# Nanobody mutations against a Leviviricetes coat protein

The binder covered a surface built mostly from β-strands on the coat protein of Leviviricetes, a class of RNA bacteriophages. All structures and binding changes described here were computed, not measured.

Target sequence: MLGNTLTFTVNGSAVTLTRIRDDNYSSEYRLRTTTDEYRAFVRNSNYADKKRPGRSVDRHQIEFTREVFPVAPATVSFIRKSYLTLENDKGDSVTEPVFMASALCNAATASTNALLTSVINNEA

Starting nanobody (VHH): EVQLVESGGGQVETGGSLRLSCQASGSTSSIEVTAWFRQRPGKEREFVATIRVKSGSTTYGSSVKGRFTISRDNAKSTVYLQMNSLKPEDTAVYYCYADLYKDFSWGQGTQVTVSS

Co-folded model of the target and the binder:
């Protein structure tokens, strides 16, 4: 079972979310202040692959979401979401999919977030 | 809607102890988790400790683990922070936080000052 907290470093600032809900396969974490609300979700599920009969795929997701409340005269929040999804065939290694996810994250954040910065500016 | 009121702050010498209380009122049966945060002078607010209402499971920030204990009296809807072996760097305003899933609340804060 995951712990009672998840901590994310957002531009150098530690943000600690506390677990507010869970079930057998998911957890929800939150921290809400007067200026914003952070949520994190951990979800585990599976599905049958339509293109490979007899193959079940395990799906794992971490979501980190921030709502930034408006400051008058603005009336509309900004929402920022990030997801990391890992999928692996049922019966596969439990370590190899983690290496794949780690490689993706490292590439995304390398060189002071160069790839993330390019992507947010619609470069492909 | 839940209101939180902290008490028990004050001045204490290094190595001393204090017990903070956080009294909840209002829709207290909806509280899922309670936590303590603190803001030290010139620093951002930081996590101190949390307790889940249903399970009683606790988690502590690394700087206070082993010295602080969070506990809850469900009948009184009160959460405590027992602070032992206090250090000057524990000087801060301590805030109580409650999360009800559809709502949340912060206390007003209580000052803890640890003198050399």
């Amino acid at each position: 079972m995951l712990g009672n907290t998840l901590t994310f470093t957002v531009n150098g600032s530690a943000v600690t979310l506390t677990r507010i809900r869970d079930d057998n396969y998911s957890s929800e974490y939150r921290l809400r202040t007067t200026t914003d609300e952070y949520r994190a979700f951990v979800r585990n599920s599976n599905y049958a692959d339509k293109k490979r009969p007899g193959r079940s795929v395990d799906r794992h997701q971490i979501e980190f979401t921030r709502e930034v409340f408006p400051v008058a005269p603005a009336t509309v929040s900004f929402i920022r979401k990030s997801y990391l999804t890992l999928e692996n065939d049922k019966g596969d290694s439990v370590t190899e999919p983690v290496f794949m996810a780690s490689a993706l994250c490292n590439a995304a954040t390398a060189s002071t977030n160069a790839l993330l910065t390019s992507v947010i500016n619609n470069e492909a | 809607e839940v209101q939180l009121v902290e008490s028990g702050g004050g001045q204490v010498e290094t190595g001393g102890s204090l017990r903070l209380s956080c009294q909840a009122s209002g829709s207290t049966s909806s509280i899922e988790v309670t936590a303590w945060f603190r803001q030290r002078p010139g620093k951002e607010r930081e996590f101190v400790a949390t307790i889940r209402v249903k399970s009683g499971s606790t988690t502590y920030g690394s700087s206070v683990k082993g010295r602080f204990t969070i506990s809850r009296d469900n009948a009184k809807s009160t959460v405590y922070l027992q602070m032992n072996s206090l250090k000057p760097e524990d000087t801060a305003v301590y805030y109580c936080y409650a999360d009800l899933y559809k709502d949340f609340s912060w206390g007003q804060g209580t000052q803890v000052t640890v003198s050399s």

Numbering runs sequentially along each chain, without an antibody scheme. Every mutation was made in the binder, on the incumbent (the best design so far), and was carried forward only if the variant outranked it.

## S57F

S57, in CDR2, hydrogen-bonded to target N4. With S57F, predicted binding went down sharply. No reliable pose emerged, perhaps because the bulky ring could neither fit there nor replace the hydroxyl's bond.

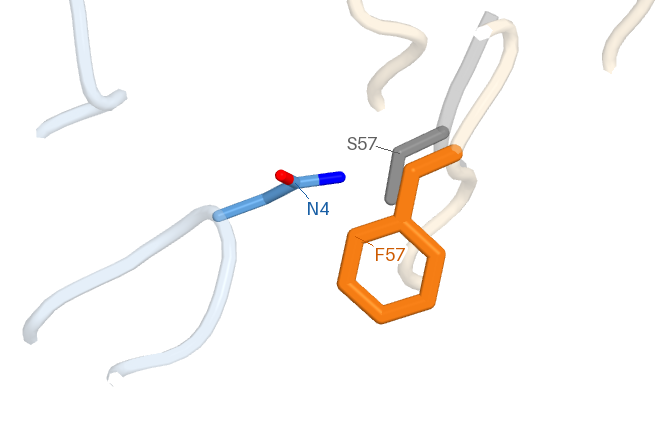
S57F beside target N4, with the old side chain gray, the new one orange and target residues blue. Each close-up shows one of several predicted models, with close polar atoms joined by dashes; a bond that most other predictions lack is treated as absent in the text.

## E32F

E32, in CDR1, only grazed target I20. For E32F, modelled affinity decreased relative to the incumbent. The ring still only grazed I20, and binder R52 lost its packing against target R19, so the added bulk apparently bought nothing.

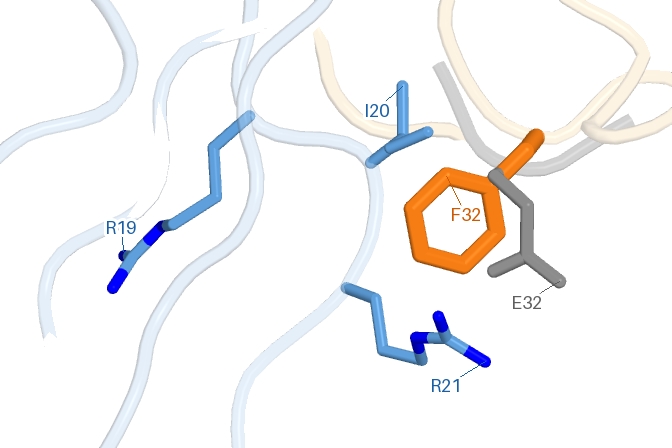
E32F with target R19, I20 and R21.

## E32V and Y97D

Alongside the marginal E32, this variant changed Y97 in CDR3, which lay against target L31 and hydrogen-bonded to the R32 backbone. The prediction was a large regression. The complex could not be modelled with confidence. A carboxylate beside hydrophobic L31 may have been costly, but the mutations were not separated.

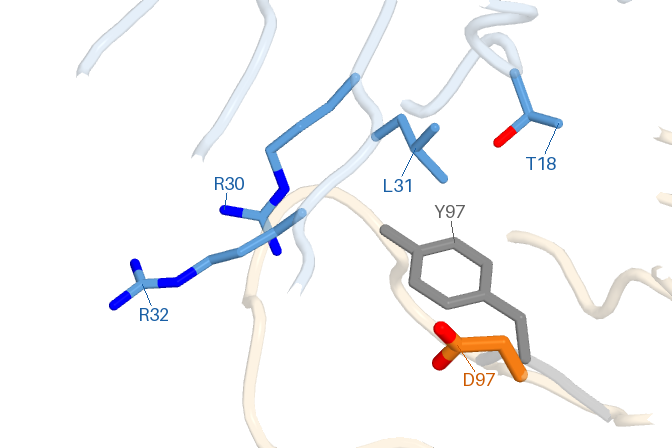
Y97D laid onto the earlier pose, with target T18, R30, L31 and R32.

## R52L and Y101G

R52, in CDR2, touched target N4 and R19, hydrogen-bonded to the R19 backbone and formed a salt bridge with D22. Y101, in CDR3, rested on target I20, R21 and E28 and bonded to R30 through its backbone. Predicted binding fell steeply. No dependable pose remained, plausibly because two well-connected side chains were lost together.

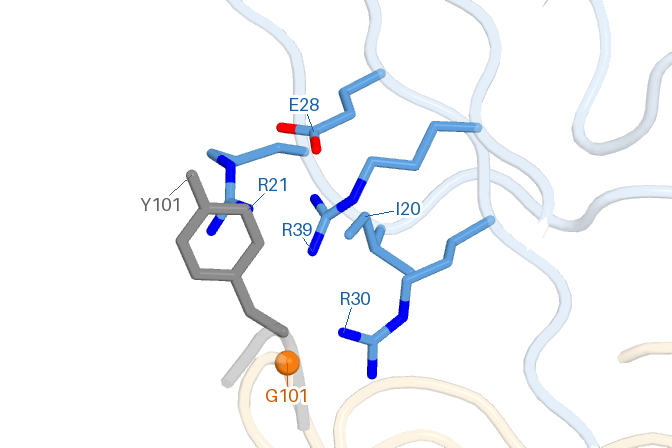
Y101G with target I20, R21, E28, R30 and R39.

## R52D

This mutation reversed the charge of R52, which paired with target D22 but also sat near the positive R19. Computed affinity was far below the incumbent's. The binder found no convincing placement, possibly because aspartate repelled D22 and could not donate a hydrogen bond to the R19 backbone.

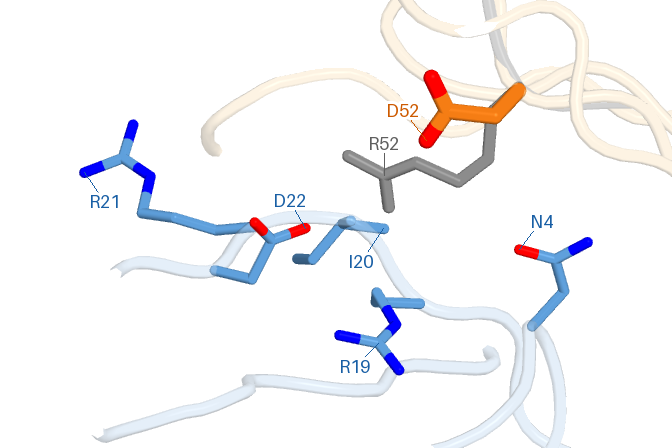
R52D laid onto the earlier pose, with target N4, R19, I20, R21 and D22.

## R52Q

The same arginine, lying between opposite target charges, was replaced by a neutral amide. R52Q was a predicted improvement and became the incumbent. Q52 kept only the hydrogen bond to the target R19 backbone. Relief of the repulsion from R19 probably outweighed the lost salt bridge and packing.

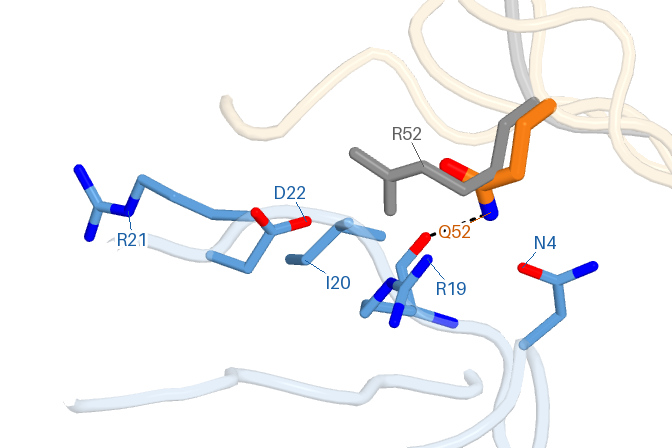
R52Q with target N4, R19, I20, R21 and D22.

## T50Q and F104Q

T50, in CDR2, sat against target T18, and F104, in CDR3, covered target R32 and T33. Predicted binding dropped heavily with the two glutamines. The pose became uncertain. Crowding at T18 or loss of the aromatic ring could each have been responsible.

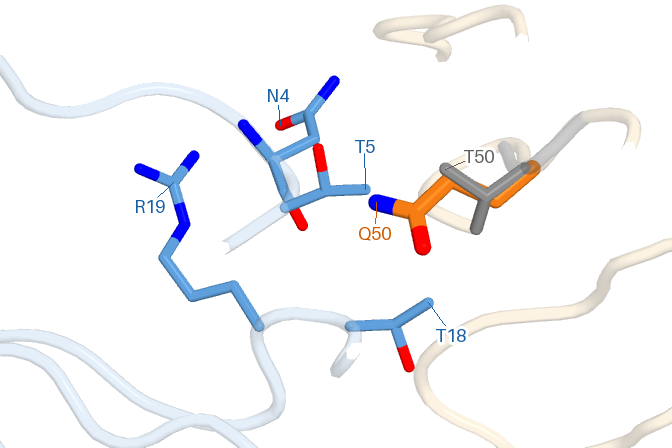
T50Q laid onto the earlier pose, with target N4, T5, T18 and R19.

## E32D and L100N

E32 lightly brushed target I20, while L100, in CDR3, had no lasting target contact. Modelled affinity decreased greatly relative to the incumbent. No trustworthy complex was obtained. The contacts did not explain this, though altered loop conformations might.

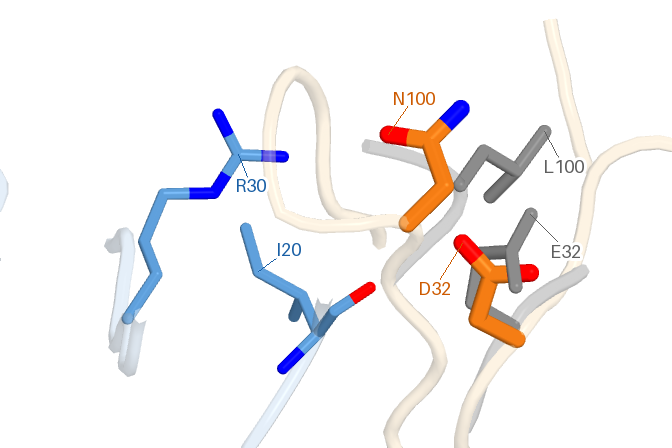
L100N and E32D laid onto the earlier pose, with target I20 and R30.

## Q52I

Q52 hydrogen-bonded to the backbone of target R19. Isoleucine was a predicted regression from the incumbent. It leaned on target N4 but lost that bond, suggesting that this position needed a hydrogen-bond donor as well as neutrality.

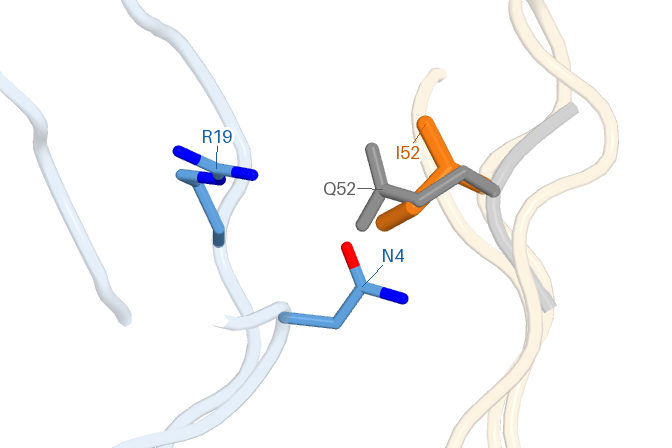
Q52I with target N4 and R19.

## Y97Q

Y97, which contacted target L31 and the R32 backbone, was now mutated alone. Predicted binding went down markedly. No pose was well supported. A long, flexible polar side chain may have been poorly accommodated beside L31.

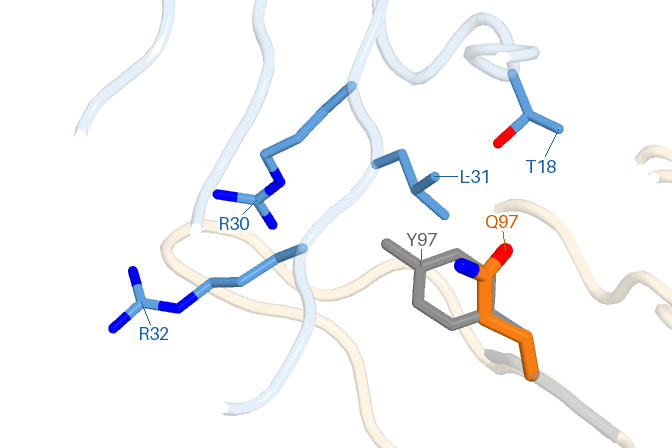
Y97Q laid onto the earlier pose, with target T18, R30, L31 and R32.

## F104R

The ring of F104 lay over target R32 and T33. For F104R, computed affinity fell far short of the incumbent's. The binder could not be placed reliably. The mutation probably both removed aromatic packing and brought a positive charge against an arginine-rich strand.

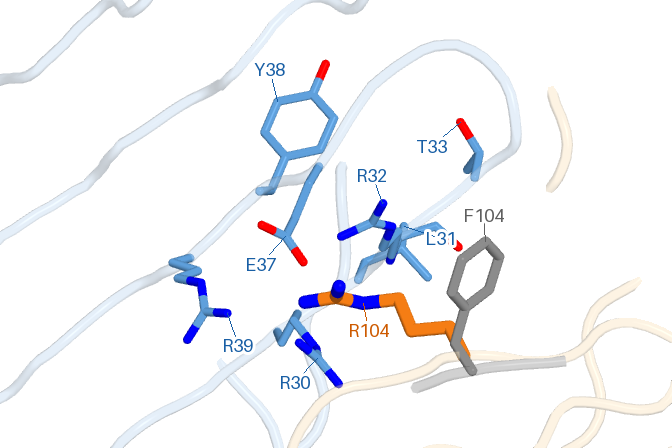
F104R laid onto the earlier pose, with target R30, L31, R32, T33, E37, Y38 and R39.

## V33N

V33, in CDR1, nestled against target T18. V33N ranked as a regression in predicted binding. N33 hydrogen-bonded to target T18 and the R19 backbone, while binder D99 gained a bond to T18 and L100 a backbone bond to R30. However, Y101 left target I20 and F104 left T33. The new polar contacts apparently did not repay the lost packing.

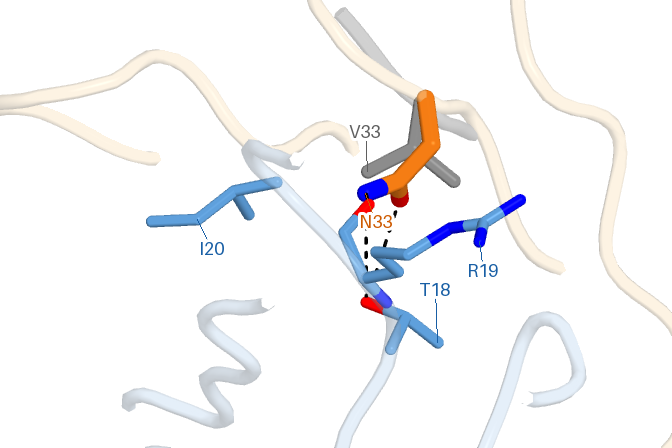
V33N with target T18, R19 and I20.

## D103S

D103, in CDR3, bonded to target R30 through its own backbone. Predicted binding stayed about level, and the incumbent was retained. Serine kept the same bond, consistent with the side chain mattering little.

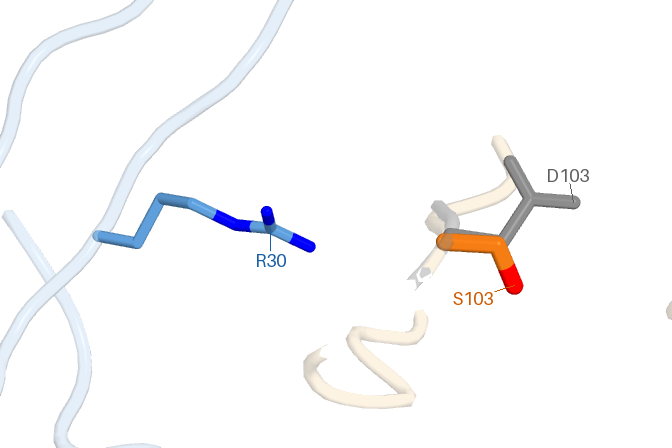
D103S with target R30.

## D99N and D103S

D99, in CDR3, touched target I20 and formed a salt bridge with R30, the backbone partner of binder D103. Modelled affinity for the pair decreased relative to the incumbent. N99 stayed on I20 and hydrogen-bonded to target T18 and R30, including the R30 backbone. S103 kept its backbone bond and L100 gained one to R30, but Y101 lost target I20 and F104 lost T33. Since D103S alone was neutral, D99N was the likely cause, trading a salt bridge for uncharged hydrogen bonds.

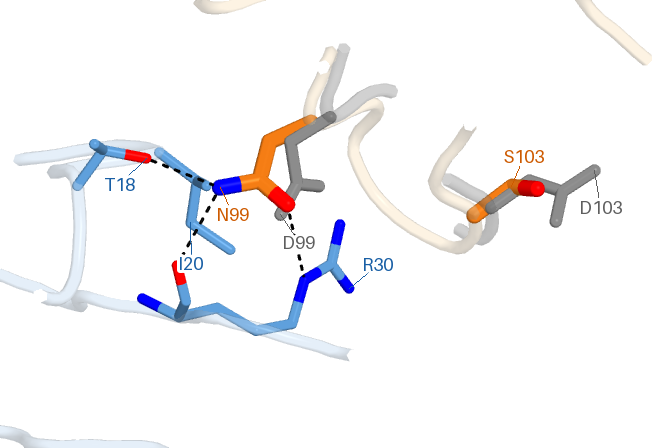
D99N and D103S with target T18, I20 and R30.

## A35S and Y97S

A35, in CDR1, scarcely reached target T18, while Y97 engaged target L31 and the R32 backbone. The pair was a predicted improvement and became the incumbent.

S35 remained marginal and S97 made no persistent contact, but other residues shifted. Binder E32 settled against target I20 and formed a salt bridge with R21, and V33 moved from T18 to I20. Y101 lost a hydrogen bond to target R21, and F104 lost T33. A small residue at 97 may have let the binder reseat in a way that glutamine and aspartate did not, although neither serine was tested alone.

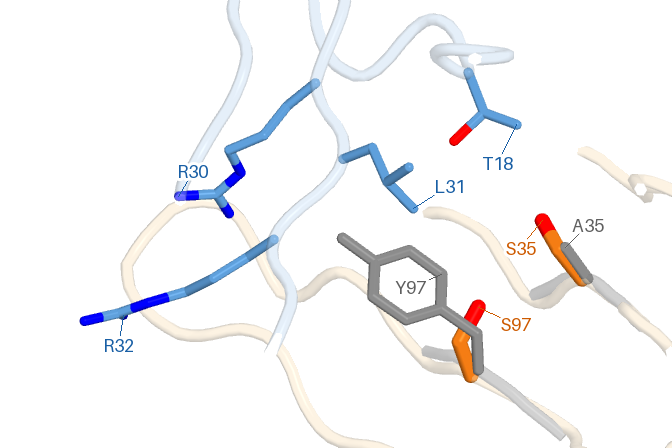
Y97S and A35S with target T18, R30, L31 and R32.

## Y101N

Y101 now lay across target I20 and R21, hydrogen-bonded to E28 and held R30 through its backbone. With Y101N, predicted binding went down. Asparagine kept I20 and the backbone bond, and hydrogen-bonded to R21. It no longer reached E28, however, and binder E32 lost its salt bridge to R21. The ring probably helped hold that arginine in place.

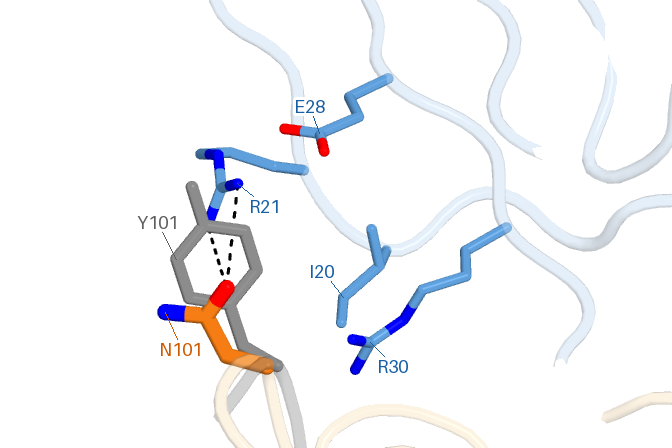
Y101N with target I20, R21, E28 and R30.

## S57G and F104S

S57 hydrogen-bonded to target N4, and F104 now rested on target L31 and R32. Computed affinity decreased substantially relative to the incumbent. No credible pose was found. Either loss may have contributed, and both positions had already fared badly when mutated alone.

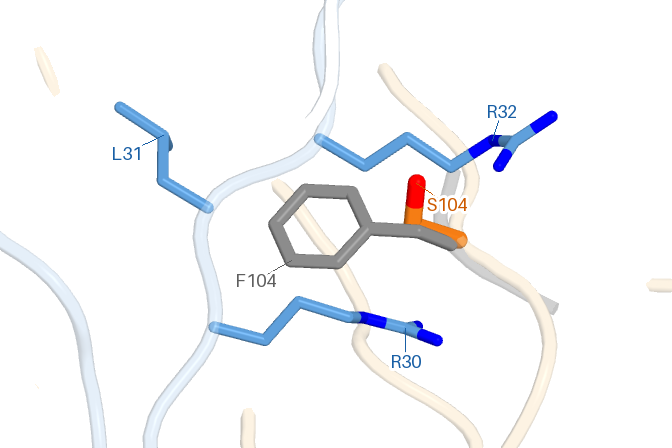
F104S with target R30, L31 and R32.

## Final design

The best design carried A35S, R52Q and Y97S. Its predicted binding was far better than that of the starting nanobody, and its interface was modelled with confidence.

Final sequence: EVQLVESGGGQVETGGSLRLSCQASGSTSSIEVTSWFRQRPGKEREFVATIQVKSGSTTYGSSVKGRFTISRDNAKSTVYLQMNSLKPEDTAVYYCSADLYKDFSWGQGTQVTVSS

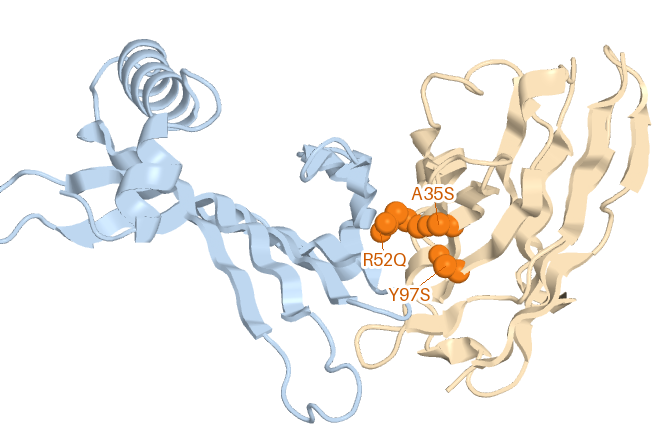
The final complex, with the target pale blue, the binder pale orange and side chains that differ from the start as orange spheres.

## What the predictions favored on this target

Around target I20, R21 and R30, the predictions favored acidic and nonpolar side chains together. Binder D99 paired with R30 and E32 with R21, while V33 and Y101 covered I20. Target L31 was surrounded by the aromatic F37, F104 and W106, and every variant that replaced F104 fared much worse.

Position 52 did best with a neutral donor to the target R19 backbone, and 57 with a small hydroxyl side chain facing N4. Serine suited 97, at least alongside S35, and 103 tolerated serine. Binder E44, F47, T50 and T59 contacted target S13, T5, T16, T18 and N4 between them, but none was tested alone.

The predictions disfavored charge or a purely hydrophobic side chain at 52, a bulky ring at 32 or 57, glutamine at 97 and arginine at 104. Asparagine at 33, 99 or 101 offered new hydrogen bonds, but these did not appear to compensate for lost packing or salt bridges.